# Designing an antibody Fv against a plasmid stabilization protein

The target is a plasmid stabilization protein from Verrucomicrobiota: MKPYVFHREADEEFLEALRYYARISPELGGRFYDEMEKLLGDVRKAPLRYRVIRQPVRRHLSEIFPYALFYVDRPEDVWVLAVAHFRRKPLYWTHRLG

The starting Fv, with heavy (H:) and light (L:) chains each numbered sequentially: VH: QVQLQQSGAELVKPGASVKLSCKASGYDITDYMMYWVKQRPGQGLEWIGEIMPLVGLTNFNEKFKSKATLTVDKSSSTAYMQLSSLTSEDSAVYYCTRPGKRDYWGQGTLVTVSA VL: DIQMTQSPASLSVSVGETVTITCRASENINDLLAWYQQKQGKSPQLLVYAADELKDGVPSRFSGSGSGTQYSLKINSLQSEDFGSYYCQHFFELPRTFGGGTKLEIK

Modelled complex:
């Protein structure tokens, strides 16, 4: 599978969301973790499959939680820019590109 | 394959309650969300609410929060919606659905509230 | 709550024509909108997910487009099996509001 790298703020978003669901119940936190791992696996297997939101950034949606992965397919890896709640402001992660 | 089988039509009196069922087969009910949807005769779709069967967590359209109760029996893979204090406004077809890119819908349950 | 204003409420069209149905959200919903078809007497079925992703098995004469608050479903070269009702729904936040529907009638 293609390597991956999380932007620091994406990693923080993932941990914050995981903590939120785990406080509701450990089982729900585990389900959220498994879902995010699945989305990441999907992207690593087929980096070009998911919708381009704003070149070069693509979005892969969870069907279970109101979260999406935003990422860039780079030659060497999949760069995860955001783990974003659906209600986040459009393109809020744009500064993470540089 | 994946199927959502709903309970049969109900004829009930005003003020009563009714409990509708939605049996999931062909997948693990705890892996997906489930929505409930109302459709009055000749009218549009209304989202009633949702349940996460894994943990029983529910969210409702505020319009239905005091009307509907959503539950799941994981061992029988069956979701339920109870409608309370029925009025003629509750006469409708009620659907259960598994939303997403591969949606599945129950066949609908007709509830008729008649004095 | 986010209101979904769907237009037109009804349309009479002939087989072979091109149809566009629109859905306007009261707030930006970030393309998190689905289109459903409901044939008379049947359960709804998904046509388009996340504004423009056609469900597998749906004919290519259907397409979705739009962004922000304005979304459209287009049916090119209408077929007799396409008549029925069409609904948009957002899943941006709670509640997951449907549009009011568009009834598509032949002729």
């Amino acid at each position: 599978m293609k390597p991956y790298v999380f932007h620091r703020e994406a990693d923080e978003e993932f941990l914050e969301a995981l903590r939120y669901y785990a406080r509701i119940s450990p089982e729900l936190g585990g389900r959220f973790y498994d879902e995010m791992e699945k989305l990441l696996g999907d992207v690593r297997k087929a980096p070009l499959r998911y919708r381009v939101i704003r070149q070069p950034v693509r979005r892969h949606l969870s069907e279970i939680f109101p979260y999406a992965l935003f990422y860039v397919d780079r030659p060497e890896d999949v760069w995860v820019l955001a783990v974003a709640h659906f209600r986040r402001k459009p393109l809020y992660w744009t500064h993470r590109l540089g | 394959q994946v199927q959502l089988q709903q309970s049969g039509a109900e004829l009930v009196k005003p003020g009563a309650s009714v409990k509708l069922s939605c049996k999931a087969s062909g997948y693990d009910i705890t892996d997906y969300m489930m929505y409930w949807v109302k459709q009055r005769p000749g009218q549009g779709l209304e989202w009633i609410g949702e349940i996460m069967p894994l943990v029983g967590l529910t969210n409702f359209n505020e319009k239905f929060k005091s009307k509907a109760t959503l539950t799941v029996d994981k061992s029988s893979s069956t979701a339920y919606m109870q409608l309370s204090s029925l009025t003629s406004e509750d006469s409708a077809v009620y659907y259960c659905t598994r939303p997403g890119k591969r949606d599945y819908w129950g066949q609908g349950t007709l509830v008729t509230v008649s004095a | 709550d986010i209101q979904m204003t769907q237009s037109p409420a009804s349309l009479s069209v002939s087989v072979g024509e091109t149809v566009t149905i629109t859905c306007r959200a009261s707030e930006n919903i970030n393309d998190l909108l689905a289109w459903y078809q409901q044939k008379q007497g049947k359960s709804p079925q998904l046509l388009v997910y996340a504004a423009d992703e056609l469900k597998d098995g749906v004919p290519s004469r259907f397409s979705g487009s739009g962004s922000g608050t304005q979304y459209s479903l287009k049916i090119n070269s209408l077929q007799s099996e396409d008549f029925g009702s069409y609904y948009c729904q957002h899943f941006f936040e709670l509640p997951r509001t449907f549009g009011g529907g568009t009834k598509l009638e032949i002729k």

All structures and outcomes here are model predictions, and none has been tested experimentally.

## Mutant 1: H:Met34→Ile/L:Ala51→Val/L:Glu53→Asp/L:Phe92→Tyr

The parent, meaning the best design so far, is the starting Fv. H:Met34 has no stable target contact, L:Ala51 and L:Glu53 graze target Arg51, and L:Phe92 in CDR-L3 rests against target Phe86 and Arg87. Do these changes improve predicted binding, or are they a liability?

Prediction: They improve it greatly, and this mutant becomes the parent. L:Tyr92 keeps the ring contacts and adds hydrogen bonding to the backbone of target Arg87 and Arg88. L:Val51 packs against Arg51, while H:Ile34 and L:Asp53 make no lasting contact. Elsewhere, H:Thr30 and H:Asp31 gain side-chain bonds to target Arg31. The tyrosine hydroxyl plausibly helps anchor the target loop, though no change is tested alone.

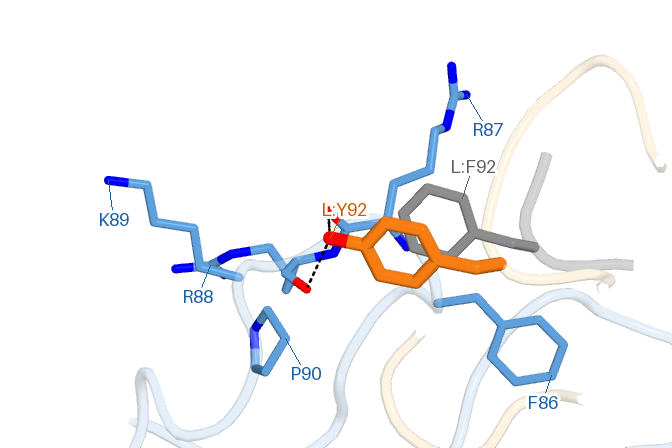
L:Phe92→Tyr beside target Phe86 through Pro90, with the old side chain gray, the new one orange and target residues blue. Only one of the repeated predictions is pictured each time, with dashes for its possible hydrogen bonds; the text follows the consensus of the predictions, so the two can differ.

## Mutant 2: H:Arg102→His/L:Asn28→Gly/L:Asn30→Gln/L:Tyr49→His

H:Arg102 in CDR-H3 forms a salt bridge and a backbone hydrogen bond with target Glu63. In CDR-L1, L:Asn28 and L:Asn30 touch target Pro90, and the L:Asn30 backbone bonds to target Arg59. Framework L:Tyr49 lies against target Leu61. Does this mutant lose predicted affinity?

Prediction: Yes, a great deal, so the parent stays. H:His102 and L:His49 only brush their partners, and L:Gly28 loses Pro90. L:Gln30 adds bonds to the backbone of target Phe86 and Arg88, but these seem unable to offset the contacts lost.

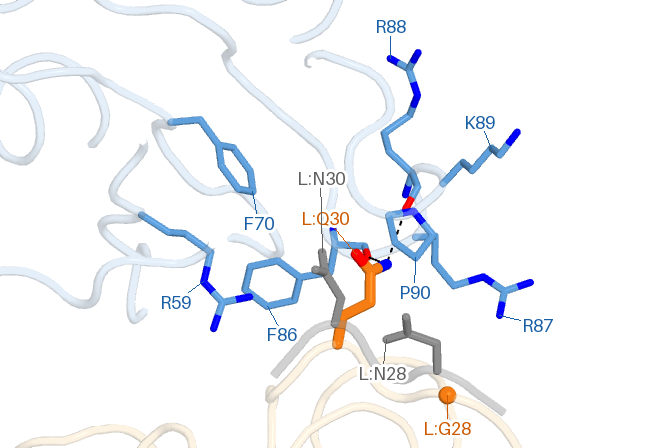
L:Asn30→Gln and L:Asn28→Gly with target Arg59, Phe70 and Phe86 through Pro90.

## Mutant 3: H:Gly100→Leu/L:Glu93→Asp

H:Gly100 in CDR-H3 skims target Glu63, and L:Glu93 in CDR-L3 leans on target Arg87. Is predicted binding diminished in this mutant?

Prediction: No, it is enhanced, and both changes carry forward. The new residues make much the same contacts as the old. Nearby, H:Lys101 settles against Glu63, while it and H:Arg102 lose their backbone bonds to that residue. The contacts do not explain the gain.

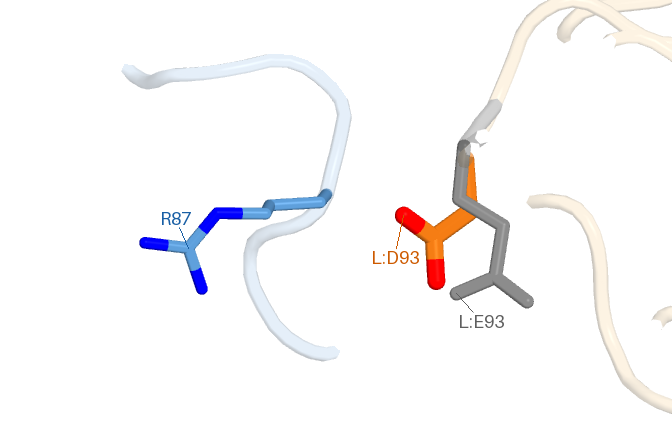
L:Glu93→Asp next to target Arg87.

## Mutant 4: H:Arg102→Ser/L:Leu94→Ile

H:Arg102 still forms its salt bridge with target Glu63, whereas L:Leu94 in CDR-L3 has no steady partner on the target. What is expected to happen to binding with these changes?

Prediction: Binding stays about the same, and the parent is kept. H:Ser102 hydrogen-bonds to Glu63, H:Leu100 moves against it, and L:Ile94 makes no stable contact. The salt bridge appears replaceable, perhaps because a small hydroxyl side chain can also satisfy the carboxylate.

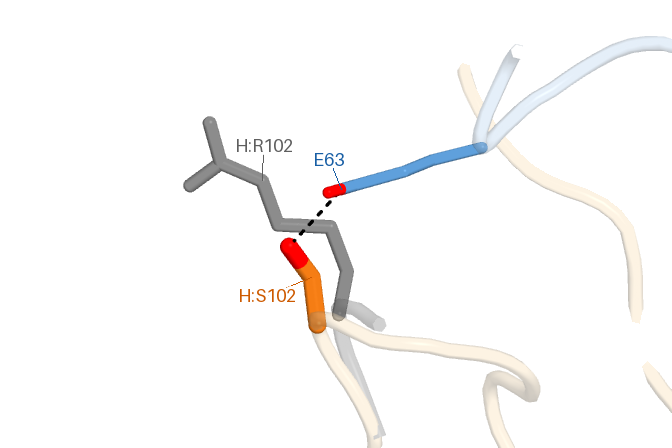
H:Arg102→Ser next to target Glu63.

## Mutant 5: H:Thr30→Tyr/H:Lys101→Asn/L:Asn30→Trp/L:Tyr92→Asp

H:Thr30 in CDR-H1 hydrogen-bonds to target Arg31, and H:Lys101 touches target Glu63. L:Asn30 meets target Arg59 and Pro90, while L:Tyr92 holds the target loop from Phe86 to Pro90. Is this set predicted to be affinity-enhancing, affinity-reducing or affinity-neutral?

Prediction: Strongly affinity-reducing, and it is discarded. The complex cannot be modelled reliably, so the new contacts are unknown. Large rings replacing small polar residues could crowd the interface, and aspartate lacks tyrosine's packing surface, but the blame cannot be apportioned.

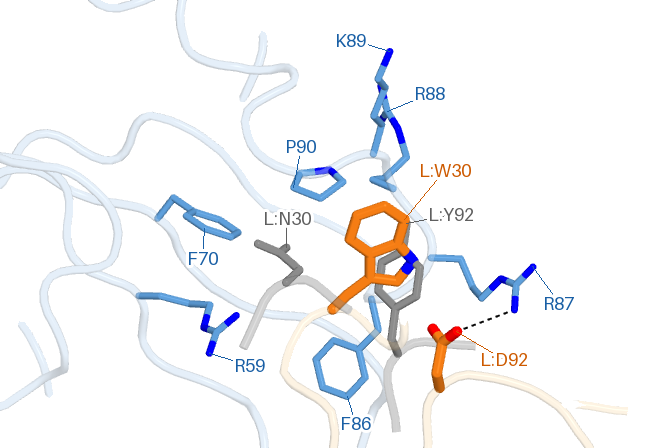
L:Tyr92→Asp and L:Asn30→Trp with target Arg59, Phe70 and Phe86 through Pro90.

## Mutant 6: L:Asn30→Asp/L:Tyr92→Leu

L:Asn30 bonds through its backbone to target Arg59 and touches target Pro90. L:Tyr92 contacts target Phe86, Arg87 and Pro90 and bonds to that loop's backbone. Is this mutant a stronger or weaker predicted binder than the parent?

Prediction: Much weaker, so the parent stands. L:Asp30 gains a salt bridge with Arg59. L:Leu92 still meets Phe86 and Arg87 but loses Pro90 and the hydrogen bonding, and neighboring CDR-L1 contacts also disappear. The new charge pair probably cannot make up for a looser hold on the loop.

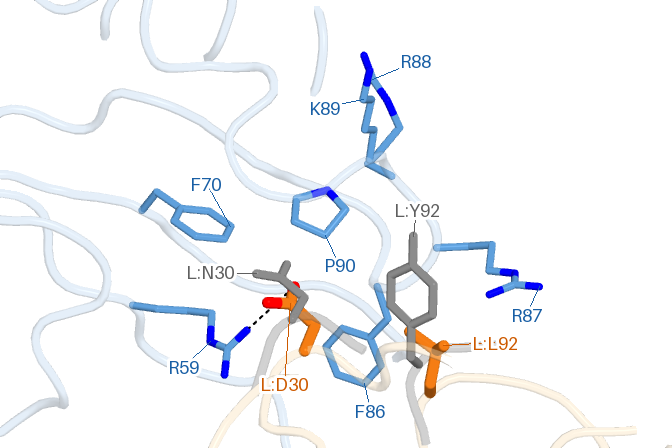
L:Tyr92→Leu and L:Asn30→Asp with target Arg59, Phe70 and Phe86 through Pro90.

## Mutant 7: H:Asp31→Glu/H:Val55→Ser/L:Asn30→Glu/L:Asp31→Gly

H:Asp31 forms a salt bridge with target Arg31, and H:Val55 in CDR-H2 covers Ile24 and Leu28 on the same target helix. L:Asn30 and L:Asp31 bond through their backbones to target Arg59, and L:Asp31 also pairs with target Arg51. Do these changes help predicted binding, or are they a liability?

Prediction: They are a serious liability and are dropped. H:Glu31 makes only a backbone bond to Arg31, H:Ser55 loses Ile24, and L:Gly31 gives up Arg51. L:Glu30 keeps the old contacts without adding a salt bridge. Losing charge pairs and hydrophobic cover together likely accounts for the decline.

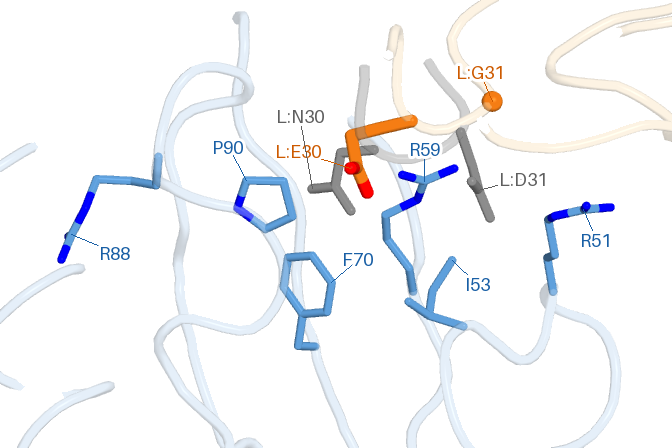
L:Asn30→Glu and L:Asp31→Gly with target Arg51, Ile53, Arg59, Phe70, Arg88 and Pro90.

## Mutant 8: H:Leu100→Gly/H:Arg102→Thr/L:Asn30→Asp/L:Val51→Ala

H:Leu100 grazes target Glu63, with which H:Arg102 forms a salt bridge. L:Asn30 meets target Arg59 and Pro90, and L:Val51 in CDR-L2 presses against target Arg51. Is this mutant expected to lose affinity?

Prediction: Yes, heavily, and the parent is retained. H:Gly100 still grazes Glu63, but H:Thr102 has no steady contact. L:Asp30 trades its backbone bond and Pro90 contact for a salt bridge with Arg59, and L:Ala51 scarcely reaches Arg51. Reversing changes from earlier gains may contribute, as may the shift at L:30.

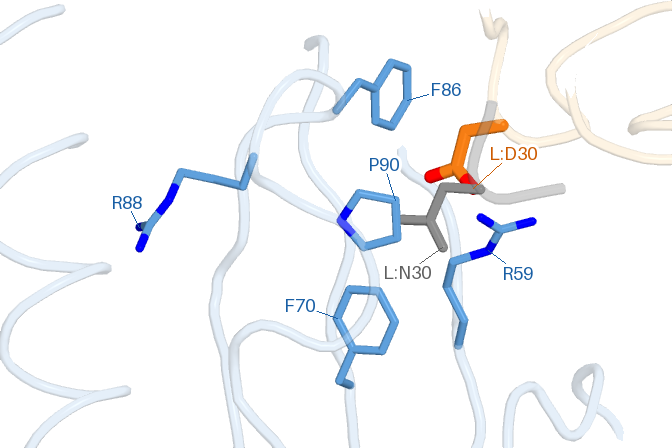
L:Asn30→Asp with target Arg59, Phe70, Phe86, Arg88 and Pro90.

## Mutant 9: L:Val51→Gln/L:Asp93→Tyr

L:Val51 sits against target Arg51, and L:Asp93 against target Arg87. Is modelled binding diminished by these changes?

Prediction: Yes, sharply, so neither is kept. No dependable bound structure emerges. Both replacements are larger, and tyrosine removes a negative charge beside an arginine, so crowding or poorer charge matching could be responsible.

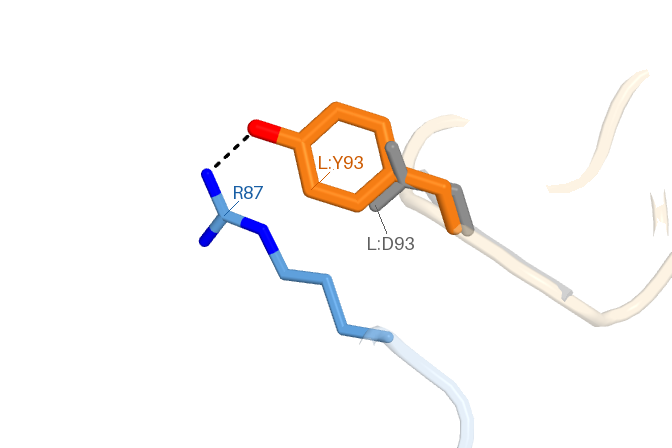
L:Asp93→Tyr next to target Arg87.

## Mutant 10: H:Arg102→Thr/L:Arg96→Tyr

H:Arg102 pairs with target Glu63, while L:Arg96 in CDR-L3 makes no stable target contact. If both are replaced, what happens to predicted binding?

Prediction: It increases, and this mutant becomes the parent. H:Thr102 rests against Glu63, and L:Tyr96 has no steady contact. The contacts offer no clear explanation, though shedding positive charge may suit this arginine-rich surface. H:Thr102 also appears in mutant 8, so its presence does not guarantee a gain.

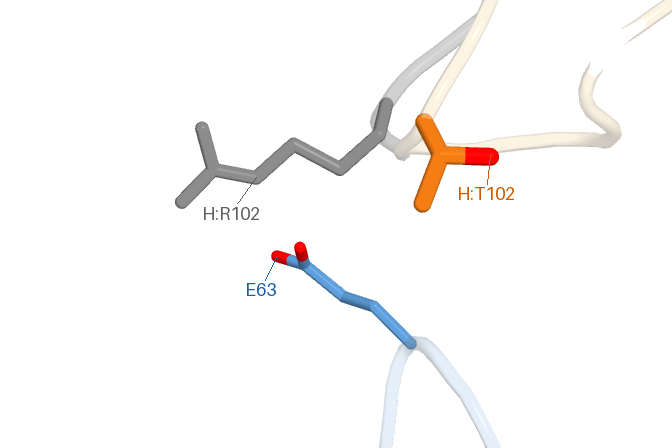
H:Arg102→Thr next to target Glu63.

## Mutant 11: H:Thr30→Asn/L:Phe91→Leu

H:Thr30 bonds to target Arg31 through both backbone and side chain. L:Phe91 in CDR-L3 lies against target Leu61 and Phe86. Would you expect this pair to be affinity-enhancing, affinity-reducing or affinity-neutral?

Prediction: Affinity-reducing, so the parent stays. H:Asn30 keeps only the backbone bond, and L:Leu91 loses Leu61 and hardly reaches Phe86. Threonine's hydroxyl and phenylalanine's broad ring probably fit these sites better, though their effects are not separated.

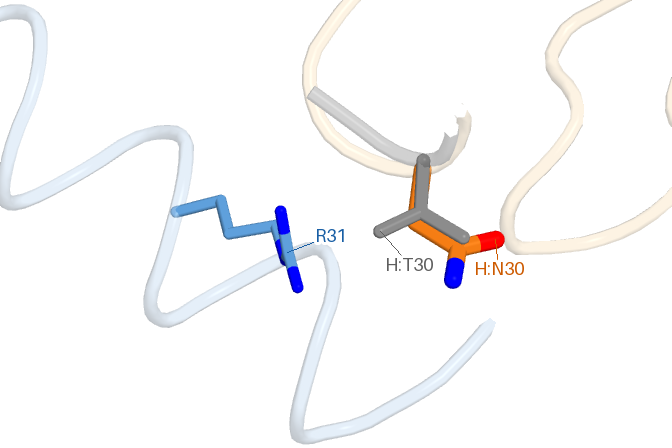
H:Thr30→Asn next to target Arg31.

## Mutant 12: H:Thr102→Asn/L:Tyr92→Trp

H:Thr102 touches target Glu63. L:Tyr92 contacts target Phe86, Arg87 and Pro90 and bonds to the backbone of Arg87 and Arg88. Is this mutant predicted to bind more strongly or more weakly than the parent?

Prediction: Far more weakly, and it is set aside. H:Asn102 hydrogen-bonds to Glu63. L:Trp92 still touches Arg87 but bonds to the Phe86 backbone instead, losing the rest of tyrosine's contacts. L:Asp93 gains a salt bridge with Arg87, while H:Lys101 comes close to the like-charged target Arg49. A poorer loop fit and charge repulsion may both contribute.

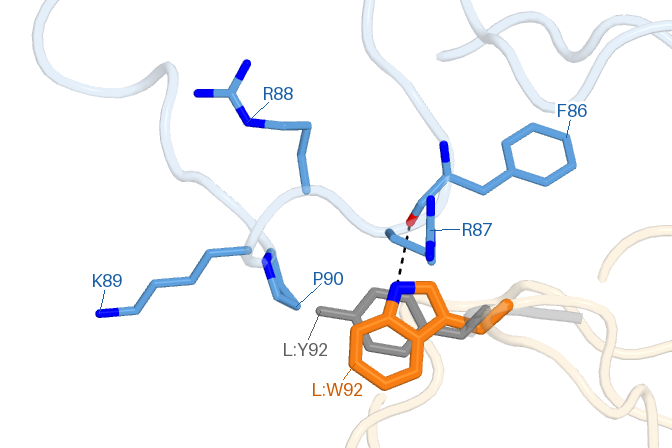
L:Tyr92→Trp beside target Phe86 through Pro90.

## Mutant 13: H:Met52→Phe/H:Leu57→Ile/L:Ala50→Arg/L:Tyr92→His

In CDR-H2, H:Met52 nestles against target Leu28 and Phe65, and H:Leu57 brushes target Ile24. L:Ala50 in CDR-L2 skims target Arg51 and Leu61, and L:Tyr92 holds the target's Phe86 loop. Are these changes a predicted improvement or a liability?

Prediction: A major liability, leaving the parent in place. The binder's placement is too uncertain to read contacts. L:Arg50 may be repelled by target Arg51, rigid H:Phe52 may fit less well than flexible methionine, and L:His92 may lack tyrosine's reach.

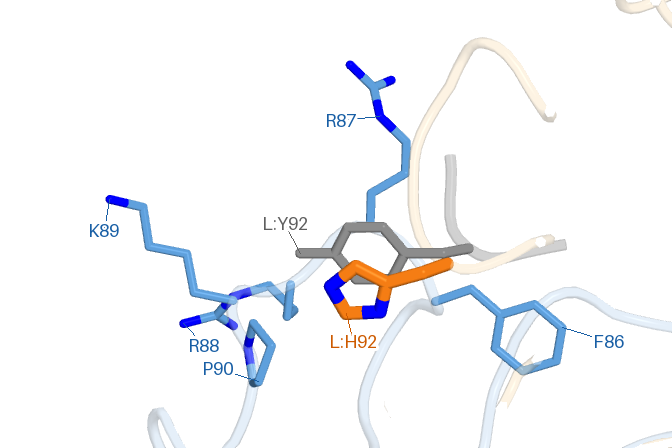
L:Tyr92→His beside target Phe86 through Pro90.

## Mutant 14: H:Val55→Ala/L:Phe91→Tyr

H:Val55 covers target Ile24 and Leu28, and L:Phe91 contacts target Leu61 and Phe86. Does this mutant lose affinity in the model?

Prediction: Yes, substantially, so the parent is kept. H:Ala55 only grazes its partners, and L:Tyr91 retains Phe86 but loses Leu61. Alanine is probably too small to cover the helix, and an added hydroxyl may be unwelcome in the nonpolar site around L:91.

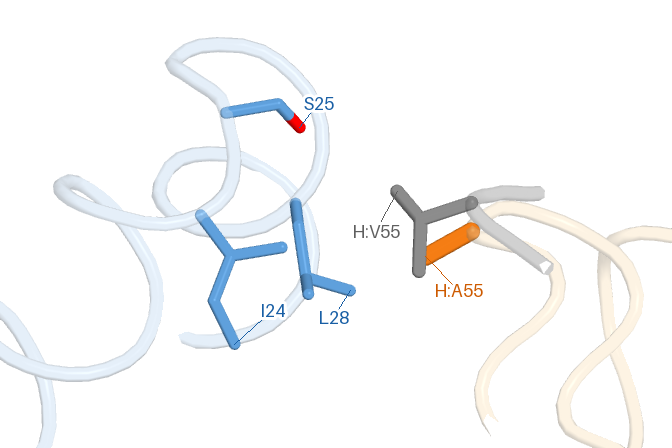
H:Val55→Ala with target Ile24, Ser25 and Leu28.

## Mutant 15: H:Val55→Tyr/L:Leu32→Pro

H:Val55 rests on target Ile24 and Leu28, while L:Leu32 in CDR-L1 contacts target Arg59, Leu61 and Phe86. Is predicted binding diminished in this mutant?

Prediction: Yes, severely, and neither change is carried forward. No trustworthy model of the complex results. Tyrosine may be too bulky against the helix, and proline could distort CDR-L1 while removing leucine's packing.

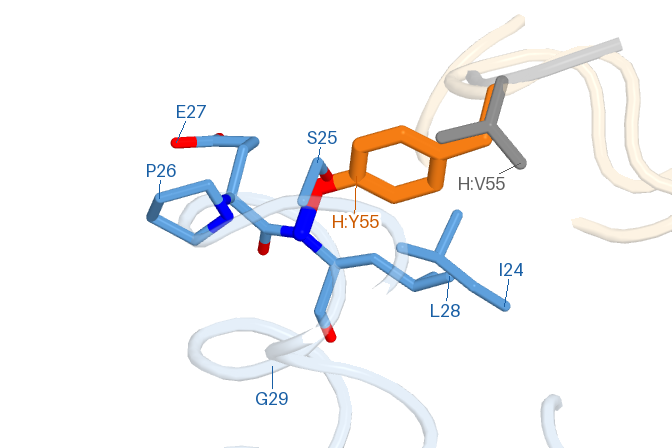
H:Val55→Tyr with target Ile24 through Gly29.

## What this target wants from a binder

The best design is mutant 10, which includes the changes from mutants 1 and 3. It is predicted to bind far better than the starting Fv, with a confidently modelled interface.

Its sequence is: VH: QVQLQQSGAELVKPGASVKLSCKASGYDITDYMIYWVKQRPGQGLEWIGEIMPLVGLTNFNEKFKSKATLTVDKSSSTAYMQLSSLTSEDSAVYYCTRPLKTDYWGQGTLVTVSA VL: DIQMTQSPASLSVSVGETVTITCRASENINDLLAWYQQKQGKSPQLLVYAVDDLKDGVPSRFSGSGSGTQYSLKINSLQSEDFGSYYCQHFYDLPYTFGGGTKLEIK

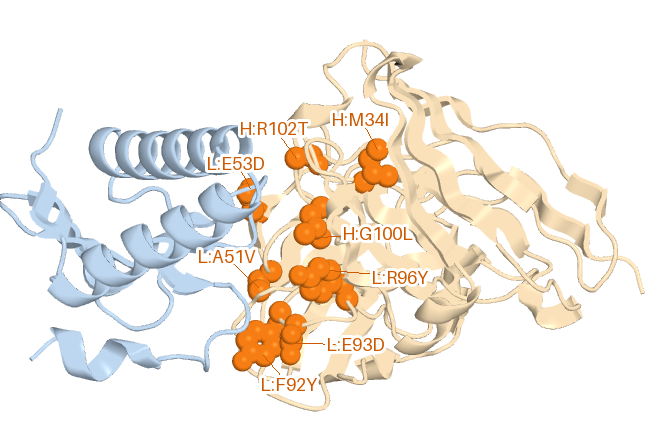
The final complex, with the target pale blue, the binder pale orange and side chains that differ from the start as orange spheres.

Every mutant combines changes, so preferences at single positions are inferences. In the light chain, the predictions favor tyrosine at L:92, whose ring and hydroxyl both engage the target's Phe86 to Pro90 loop. They favor nonpolar L:Phe91 and L:Leu32 against target Leu61 and Phe86, and neutral L:Asn30 beside target Arg59 and Pro90. Target Arg51 is met by acidic L:Asp31 and L:Asp52 and compact L:Val51, and target Arg87 by L:Asp93.

In the heavy chain, the predictions favor H:Thr30 and H:Asp31 as polar partners for target Arg31. Aliphatic H:Met52, H:Leu54 and H:Val55 cover the target helix around Leu28. Target Glu63 does not appear to need a salt bridge, and threonine serves at H:102.

The predictions disfavor every tested mutant that replaces L:Tyr92, L:Asn30, L:Phe91 or H:Val55. They also suggest avoiding positive charge near the target's arginines, and giving up close packing or backbone hydrogen bonds for a new salt bridge.